# Shaping a minibinder against an Actinomycetes nitroreductase

A tryptophan stands on a helix of this Actinomycetes nitroreductase, with glutamates further along the same helix and arginines in neighbouring loops. Together they offer a binder an aromatic surface and charges of both signs. The design process began from a 73-residue minibinder directed at this site.

Target sequence: MADGGQDEEHPEEHDEEHYAPSPVPWVAEEVAQLEATGTAFDGRAVVLLTHRGVKTGLVRKTPLMRVELRGVYAAVASTRGGPDHPHWYANVLASPDVQLRDGDLRLDLRAREVTGTERSRWWSLACGTFPSYVEYQRRTRRRIPVLLLEPRPAPDPLAPTEP

Starting binder: MLTKEEAEELIKIILELLESGTIVKSDAEYAIKNVVKVYLLSLEGKDKEKTSELTKDLKKAVEHLKHSPEFSQ

Modelled complex:
């Protein structure tokens, strides 16, 4: 009992353990602004996605437009209609347990990509929030992915794990 | 505080980004509305410290529009 603090396992420790600011200066500035003020430089409602590079183990933070309904968030991989998916898309697919910061709220969520009718509904909600998505989709042959970030159950310490 | 000359220059930059295809019409519209909003607050002169900070943030926002969409939303 006296040593519990020294051996404490803490979810926030894993999220910050290998964090390094983005080497792209403008991205690092956006993250710092959001962490300090809760708002983007342009005043839009933005959330902060924490994800992990599978090969490097480095933790990254990426600003995303806030698209939320009843505790579920949509992460839209738009790259302003560029031809390639953003790097966070591959990272999140490989490691779908993510953290999302929405103002002062810190959420442990699990990502899943949506397709079909479910995607269409969330895409419509996203375009209502950020009309530029309609124009971004027109600029690319890539079908812009939509991932839902949903509350996940706490880890079961007795569940089987693969080393 | 955002001056008239600064507001005009920011709008020019936004329109150039739109013309080059770096941003889309909805991006340019939102950005120009922000420039006008901060300029009108500056003309009122009511809260100079807040307006100065909004001016700094606005310039940062426009600067960031110039960059690759790699990490944009």
């Amino acid at each position: 009992m006296a040593d519990g603090g020294q051996d404490e396992e803490h979810p926030e420790e894993h999220d910050e353990e290998h964090y390094a600011p983005s080497p792209v200066p403008w991205v690092a500035e956006e993250v710092a602004q959001l962490e300090a003020t809760g708002t983007a430089f342009d005043g839009r409602a933005v959330v902060l996605l924490t994800h992990r590079g599978v090969k490097t183990g480095l933790v990254r933070k990426t600003p995303l437009m806030r698209v939320e309904l009843r505790g579920v968030y949509a992460a839209v991989a738009s790259t302003r209609g560029g031809p390639d998916h953003p790097h966070w898309y591959a990272n999140v697919l490989a490691s779908p347990d993510v953290q999302l910061r929405d103002g002062d709220l810190r959420l442990d969520l699990r990502a899943r990509e949506v397709t079909g009718t479910e995607r269409s509904r969330w895409w419509s909600l996203a375009c209502g929030t950020f009309p530029s998505y309609v124009e971004y989709q027109r600029r690319t042959r890539r079908r812009i992915p939509v991932l839902l970030l949903e509350p996940r159950p706490a880890p079961d310490p007795l569940a089987p794990t693969e080393p | 505080m955002l001056t008239k000359e600064e507001a005009e220059e920011l709008i020019k930059i936004i329109l150039e980004l739109l013309e080059s295809g770096t941003i889309v019409k909805s991006d340019a519209e939102y950005a120009i509305k922000n420039v006008v909003k901060v300029y009108l607050l500056s003309l009122e002169g009511k809260d100079k410290e807040k307006t100065s900070e909004l001016t700094k943030d606005l310039k940062k926002a426009v600067e960031h529009l110039k960059h690759s969409p790699e990490f944009s939303q």

All structures were computer models, and all binding outcomes were predicted from them rather than measured. Every replacement below was made in the binder, and every contact partner belonged to the target.

## Variant 1

T22I/H67Y/F71S altered the binder's Thr22, which grazed the target's Arg80 and Arg139, His67, which lay against Trp26, and Phe71, which had no lasting partner. With these replacements, predicted affinity was about unchanged, and the starting design was kept. Tyr67 still rested on Trp26 and added a backbone hydrogen bond to Arg80, while Ile22 and Ser71 remained peripheral.

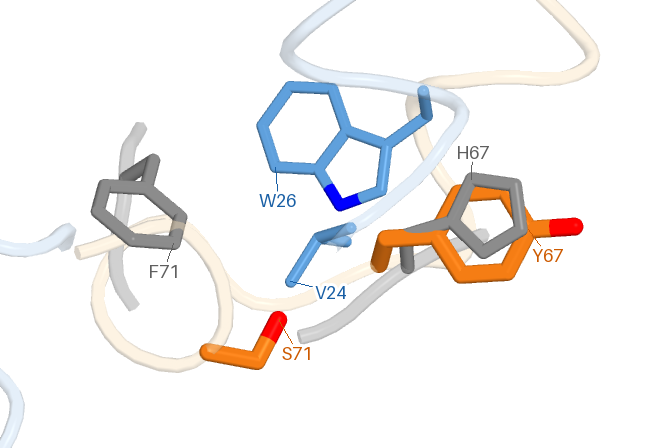
F71S and H67Y near target Val24 and Trp26, with the old binder overlaid on the new pose, old side chains gray, new ones orange and target residues blue. Dashes in these pictures mark polar contacts in a single prediction; the text follows the consensus of the predictions, so the two can differ.

## Variant 2

In Y30Q/H64R/H67F/F71Y, the binder's Tyr30 had hydrogen-bonded to the backbone of target Asp42 and packed on Arg44. His64 had touched Trp26 and Phe41 and hydrogen-bonded to Glu29 and Glu30; His67 had met Trp26, and Phe71 nothing consistently. Placed in the starting design, the set shifted predicted binding very unfavorably. Gln30 lost the tyrosine's contacts, and Arg64 formed a salt bridge with Glu30 but approached the like charge of Arg44. Either drawback may have outweighed the contacts of Phe67 with Trp26 and Tyr71 with target Val24.

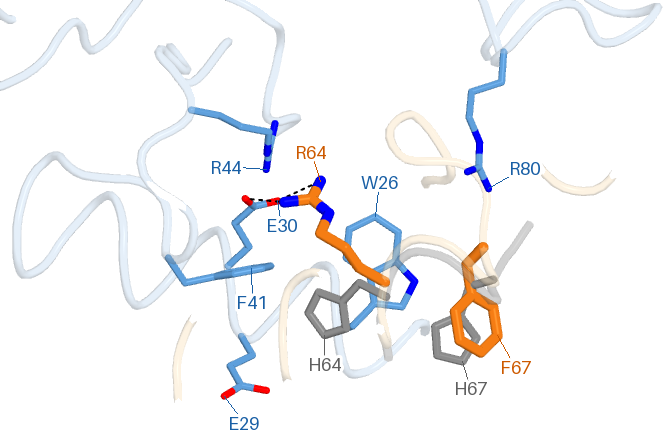
H64R and H67F among target Trp26, Glu29, Glu30, Phe41, Arg44 and Arg80.

## Variant 3

Of the residues changed by E19K/L43I/L54F/D57N, only the binder's Asp57 had a steady partner, target Phe41. The predicted effect on binding was a large reduction. The complex could not be placed reliably, and the earlier contacts did not explain why. Changes away from the interface may have disturbed the binder's own helices.

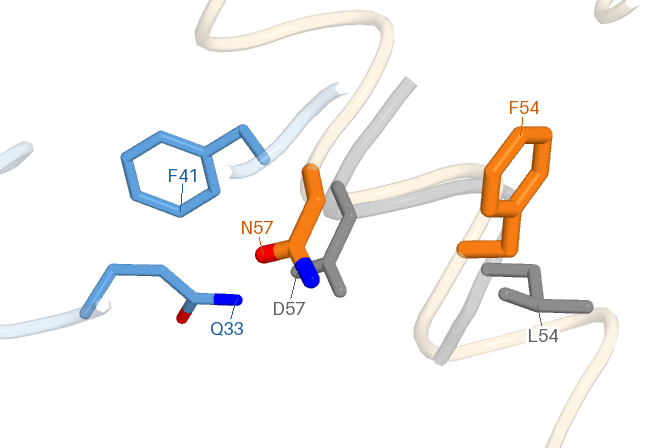
D57N and L54F near target Gln33 and Phe41, overlaid on the earlier pose.

## Variant 4

D57N/H67Y/S68A changed the binder's Asp57 on target Phe41, His67 on Trp26, and Ser68, which brushed Trp26. Once these were in the sequence, predicted affinity was higher, and this became the best design so far. Asn57 and Tyr67 kept their partners and Ala68 settled against Arg80, although Lys60 lost its packing on Glu29. A neutral amide may suit an aromatic neighbour better than a carboxylate does, and the alanine added a small nonpolar contact, but neither was tested alone.

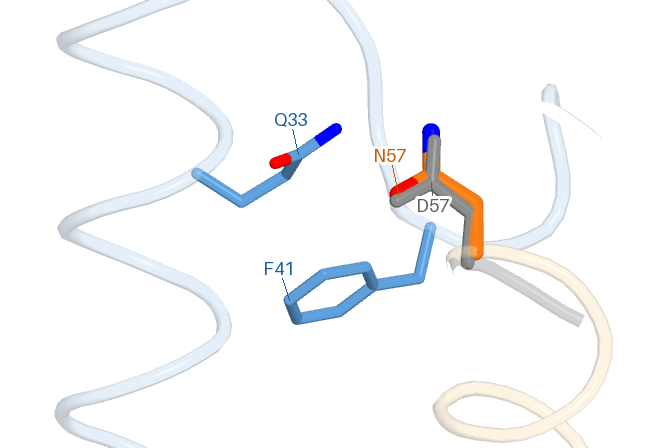
D57N beside target Gln33 and Phe41.

## Variant 5

G21W/H64W/A68W/P69Y introduced large rings at the binder's Gly21, whose backbone bonded to target Arg139; His64, beside Glu29, Glu30, Trp26 and Phe41; Ala68, on Arg80; and Pro69, which skimmed Thr79 and Arg80. In the best design so far, they shifted modelled binding unfavorably. Trp21 and Trp68 preserved the old contacts and Tyr69 found none. Trp64 kept only Trp26, so losing the glutamate hydrogen bonds and Phe41 was a plausible cause.

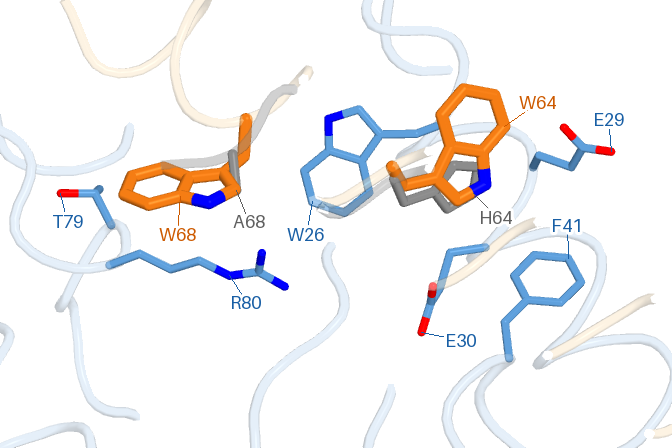
H64W and A68W with target Trp26, Glu29, Glu30, Phe41, Thr79 and Arg80.

## Variant 6

L65I/Y67F/A68P/P69E remodelled the end of the binder's third helix, where Tyr67 met target Trp26, Ala68 met Arg80, and Leu65 and Pro69 lightly touched Arg80. Judged against the best design so far, the effect was a steep predicted reduction in binding. No dependable pose emerged. Moving the proline and adding a β-branched residue may have distorted the backbone here.

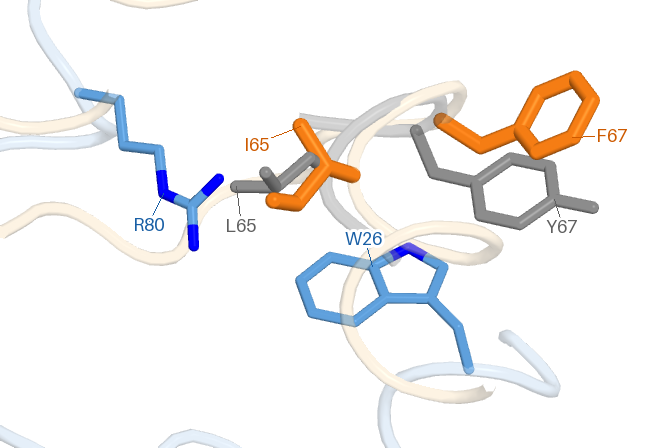
L65I and Y67F near target Trp26 and Arg80, overlaid on the earlier pose.

## Variant 7

D27H/A61V/A68L replaced the binder's Asp27, hydrogen-bonded to target Ser132 and Tyr136, along with Ala61, against Phe41 and Asp42, and Ala68, against Arg80. With them in place, computed affinity was far lower, and the binder's position was uncertain. Histidine lacks the carboxylate that suits a pair of hydroxyl donors, and the larger aliphatic groups may have crowded the alanine sites.

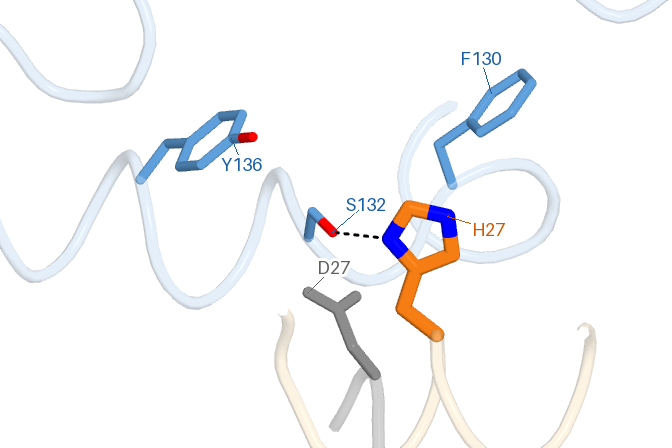
D27H beside target Phe130, Ser132 and Tyr136.

## Variant 8

K60F/A68L/F71V changed the binder's Lys60, which formed a salt bridge with target Glu29 and touched Phe41, Ala68 on Arg80, and Phe71, which now lay on Trp26 and Val27. The combination moved predicted binding sharply downward and gave no trustworthy complex. Phenylalanine could not pair with the glutamate, and valine offered less surface than the ring it replaced; either may have contributed.

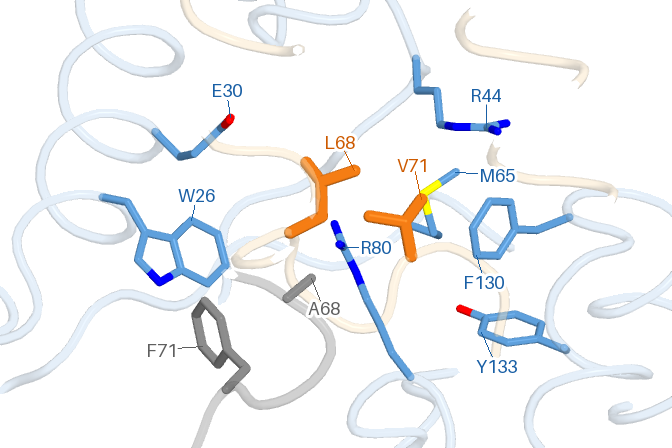
F71V and A68L overlaid on the earlier pose, with target residues including Trp26, Glu30, Arg44 and Arg80.

## Variant 9

L58F/K60N/H64L/F71W altered the binder's Leu58, at the edge of target Phe41, the glutamate partners Lys60 and His64, and Phe71 on Trp26 and Val27. The expected effect was a large loss of binding. The model found no clear arrangement, perhaps because Asn60 carried no charge and Leu64 could not hydrogen-bond, leaving the target's glutamates poorly matched.

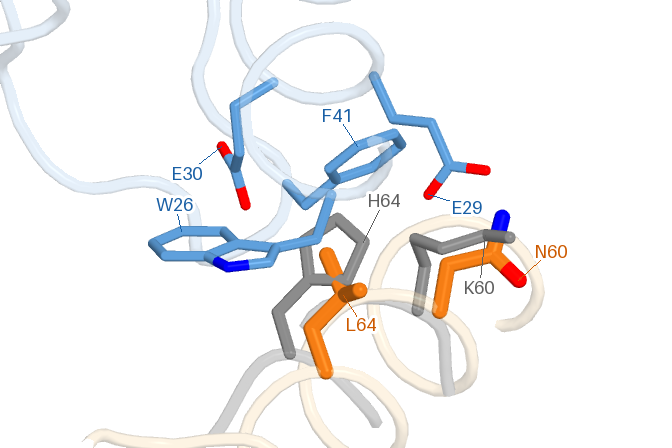
H64L and K60N overlaid on the earlier pose beside target Trp26, Glu29, Glu30 and Phe41.

## Variant 10

E53Q/F71S/S72P/Q73F mainly rewrote the binder's tail. Glu53 and Ser72 had no steady partners, Phe71 lay on target Trp26 and Val27, and Gln73 grazed His87 and Trp88. Once these replacements were made, predicted affinity rose, and this variant became the best design so far.

Gln53 made no lasting contact, but the tail rearranged. Ser71 moved onto Thr79 and Arg80, and Pro72 covered Trp26 and Val27. Phe73 packed against Trp26, Val27, Thr62 and Pro63, while its backbone hydrogen-bonded to the backbone of Ser78 and Thr79 and to Trp88. The ring probably anchored the tail in a largely nonpolar recess, with proline limiting its flexibility, although their contributions were not separated.

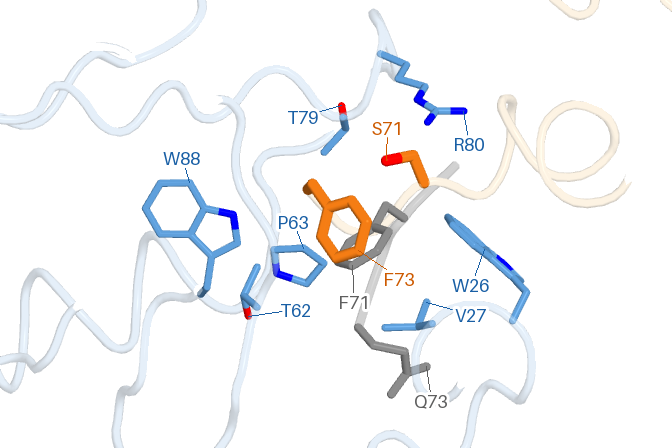
Q73F and F71S with target Trp26, Val27, Thr62, Pro63, Thr79, Arg80 and Trp88, the old binder overlaid on the new pose.

## Variant 11

N34D/L58E/H64N/F73L changed the binder's Asn34, bonded to the backbone of target Asp42; Leu58, near Phe41; His64, at the glutamates; and Phe73, in its recess. Added to the best design so far, they shifted predicted binding very unfavorably and left the pose unresolved. New negative charges near an acidic surface and the loss of both rings were all possible causes.

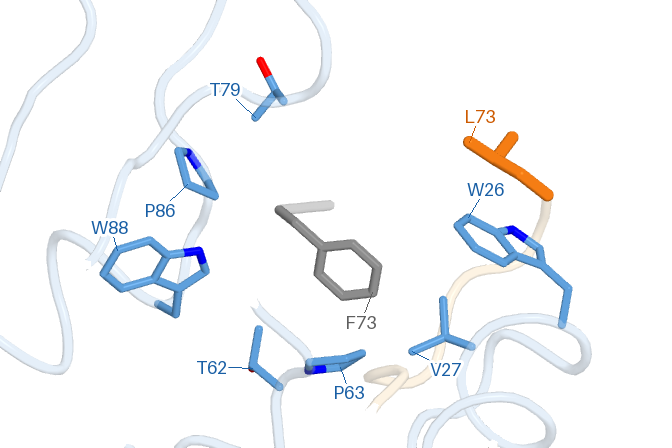
F73L overlaid on the earlier pose among target Trp26, Val27, Thr62, Pro63, Thr79, Pro86 and Trp88.

## Variant 12

G21S/Y30F/E70F/S71F altered the binder's Gly21 at target Arg139, Tyr30, now hydrogen-bonded to the backbone of Asp42 and Arg44, Glu70, just reaching Trp26, and Ser71 on Thr79 and Arg80. The effect on modelled binding was a reduction. Ser21 kept the backbone bond, Phe70 found no partner, and Phe71 turned to Glu30. Phe30 packed as before but lost its hydrogen bonds, suggesting that the tyrosine hydroxyl mattered.

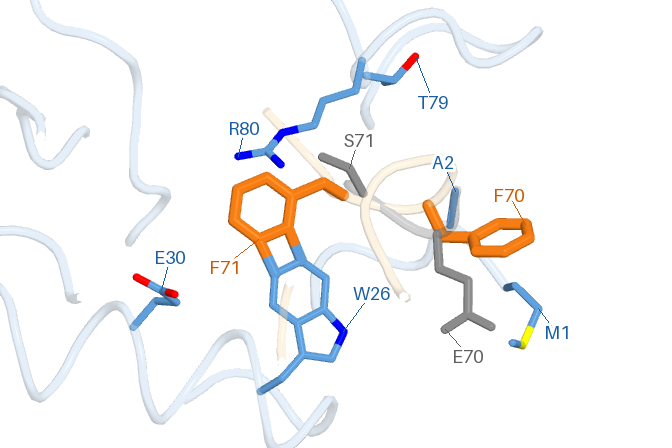
S71F and E70F with target residues including Trp26, Glu30, Thr79 and Arg80.

## Variant 13

V24Y/D27R/H64V/S71V replaced the binder's Val24, nestled among target Ser132, Glu135, Tyr136 and Arg139, and Asp27, which now also formed a salt bridge with Arg44. It also removed His64 from the glutamates and Ser71 from Thr79 and Arg80. Predicted affinity was then much lower, with no reliable placement. Reversing the charge beside Arg44 probably introduced repulsion, and tyrosine may have overfilled the valine's space.

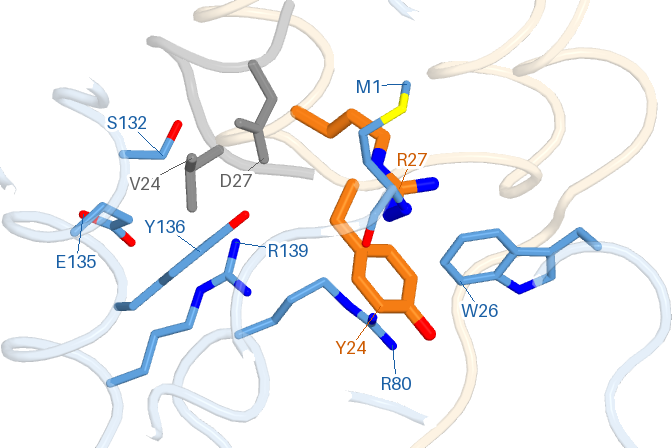
D27R and V24Y with target residues including Ser132, Glu135, Tyr136 and Arg139.

## Variant 14

L58K/H64Y/L65Q changed the binder's His64, between the target's glutamates and aromatic rings, and two leucines that only skimmed Phe41 and Arg80. In the best design so far, these shifted computed binding strongly for the worse, and the docking was uncertain. Tyrosine may have been too long to reproduce the histidine's hydrogen bonds, or the leucines may have supported the binder's fold.

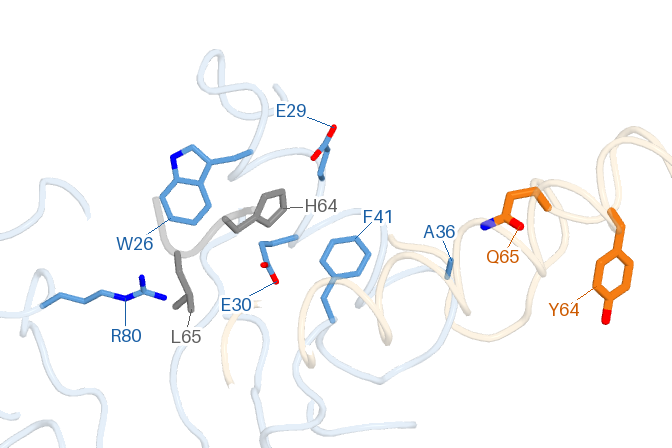
H64Y and L65Q overlaid on the earlier pose near target Trp26, Glu29, Glu30, Phe41 and Arg80.

## Variant 15

A61G/H64A/L65P altered the binder's Ala61 on target Phe41 and Asp42, His64 at Glu29 and Glu30, and Leu65 near Arg80. The predicted effect was a severe reduction in binding, without a well-defined complex. Glycine and proline both tend to destabilize helices, and Ala64 had no polar side chain to offer the glutamates.

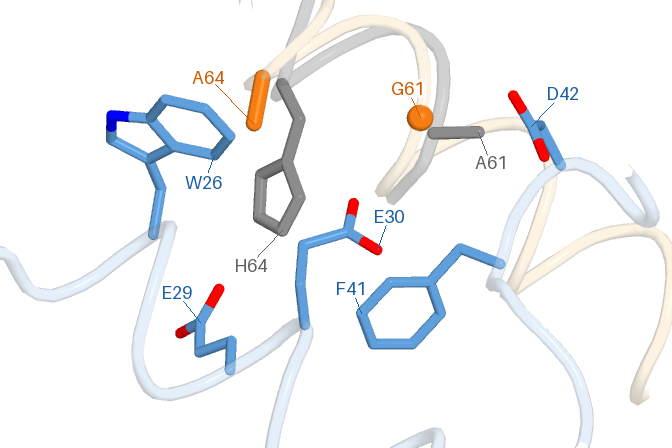
H64A and A61G overlaid on the earlier pose beside target Trp26, Glu29, Glu30, Phe41 and Asp42.

## Variant 16

L58D/A61E/A68F/S71L changed the binder's Leu58 and Ala61, by target Phe41, and Ala68 and Ser71, both on Arg80. With this set, expected affinity fell far, and no convincing pose was found. The added carboxylates may have been repelled by Asp42, while the bulkier tail residues may have crowded Arg80.

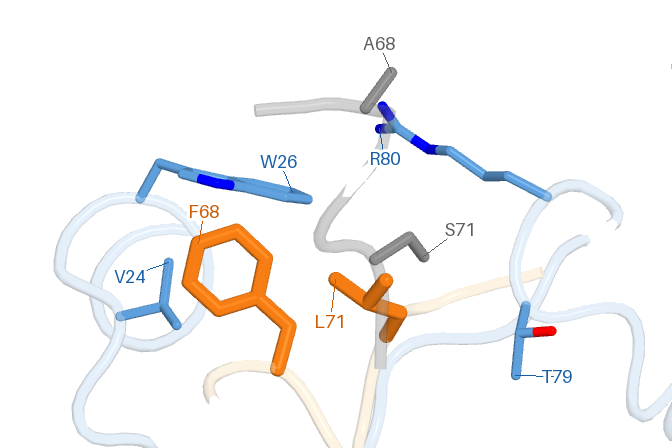
S71L and A68F near target Val24, Trp26, Thr79 and Arg80.

## Variant 17

G21H/A61V/H64A/E70W replaced the binder's Gly21 at target Arg139, Ala61 on Phe41 and Asp42, His64 at the glutamates, and Glu70 near Trp26. Together they shifted predicted binding very unfavorably. His21 and Val61 retained the old contacts and Trp70 made none, while Ala64 kept only Trp26. The binder's Asn34 also lost its bond to Asp42, Pro72 left Val27, and Phe73 left Trp26. Removing the histidine, or enlarging position 61, may have loosened the wider interface.

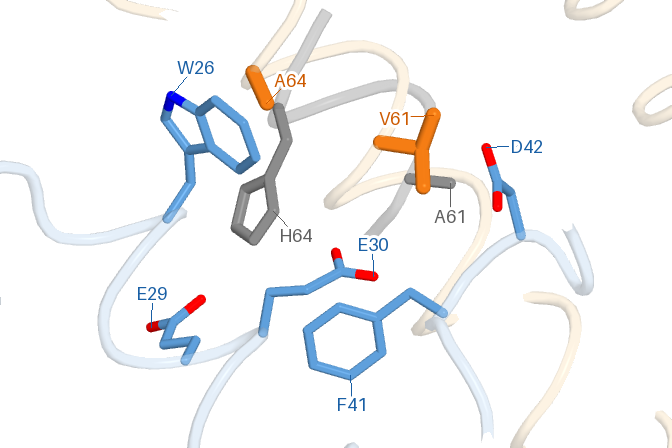
H64A and A61V with target Trp26, Glu29, Glu30, Phe41 and Asp42.

## Variant 18

V24K/D27N/P72I changed the binder's Val24 on the helix bearing target Arg139, Asp27 at Arg44, Ser132 and Tyr136, and Pro72 on Trp26 and Val27. The effect on predicted binding was a large reduction, and the orientation was unresolved. Asn27 could not form the salt bridge, Lys24 may have been repelled by Arg139, and Ile72 lacked proline's rigidity.

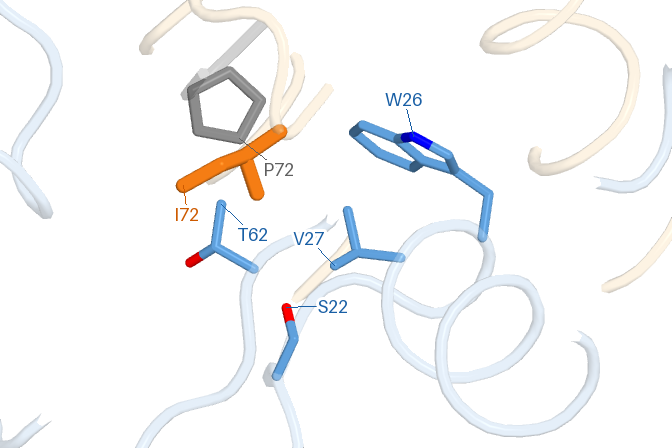
P72I beside target Ser22, Trp26, Val27 and Thr62.

## What the target asks of a binder

The best design overall was variant 10, carrying E53Q/D57N/H67Y/S68A/F71S/S72P/Q73F. Its interface was modelled with confidence, and it was predicted to bind far better than the starting design.

Final binder: MLTKEEAEELIKIILELLESGTIVKSDAEYAIKNVVKVYLLSLEGKDKEKTSQLTKNLKKAVEHLKYAPESPF

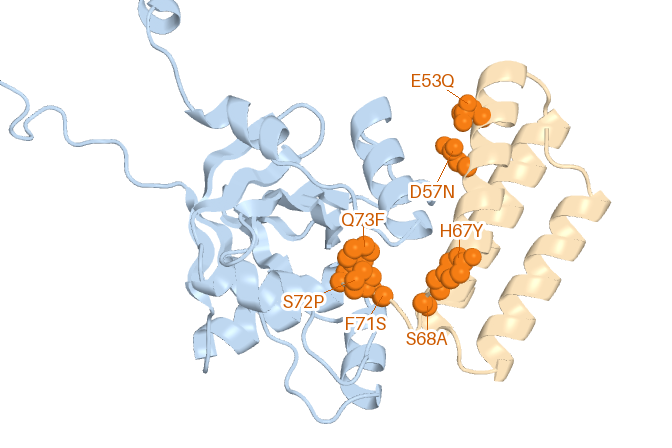
The final complex, with the target pale blue, the binder pale orange and side chains that differ from the start as orange spheres.

Because replacements always came in groups, preferences at single positions remain inferences. The predictions favored surrounding the target's Trp26 with rings at binder positions 64, 67, 72 and 73. His64 combined packing with hydrogen bonds to Glu29 and Glu30, and every variant lacking it fared worse. Lys60 supplied a positive charge for Glu29. In the tail, the models favored small residues at 68 and 71 against Arg80, followed by proline and a terminal phenylalanine reaching Thr62 and Pro63.

Elsewhere, they favored a compact Val24 against the target's Tyr136 helix, a carboxylate at 27 for Arg44, Ser132 and Tyr136, and hydrogen-bond donors at 30 and 34 for the Asp42 loop. The binder's Gly21, Lys25 and Ser26 added hydrogen bonds to Arg139 and Glu135, while neutral Asn57 and small Ala61 lay against Phe41.

The predictions argued against positive charge near the target's Arg44, new acids near Asp42, bulky side chains at binder positions 61 and 68, and helix-breaking residues in the third helix. Adding large aromatic groups was not enough: the favored designs placed rings where the target offered a matching surface and kept the existing polar contacts intact.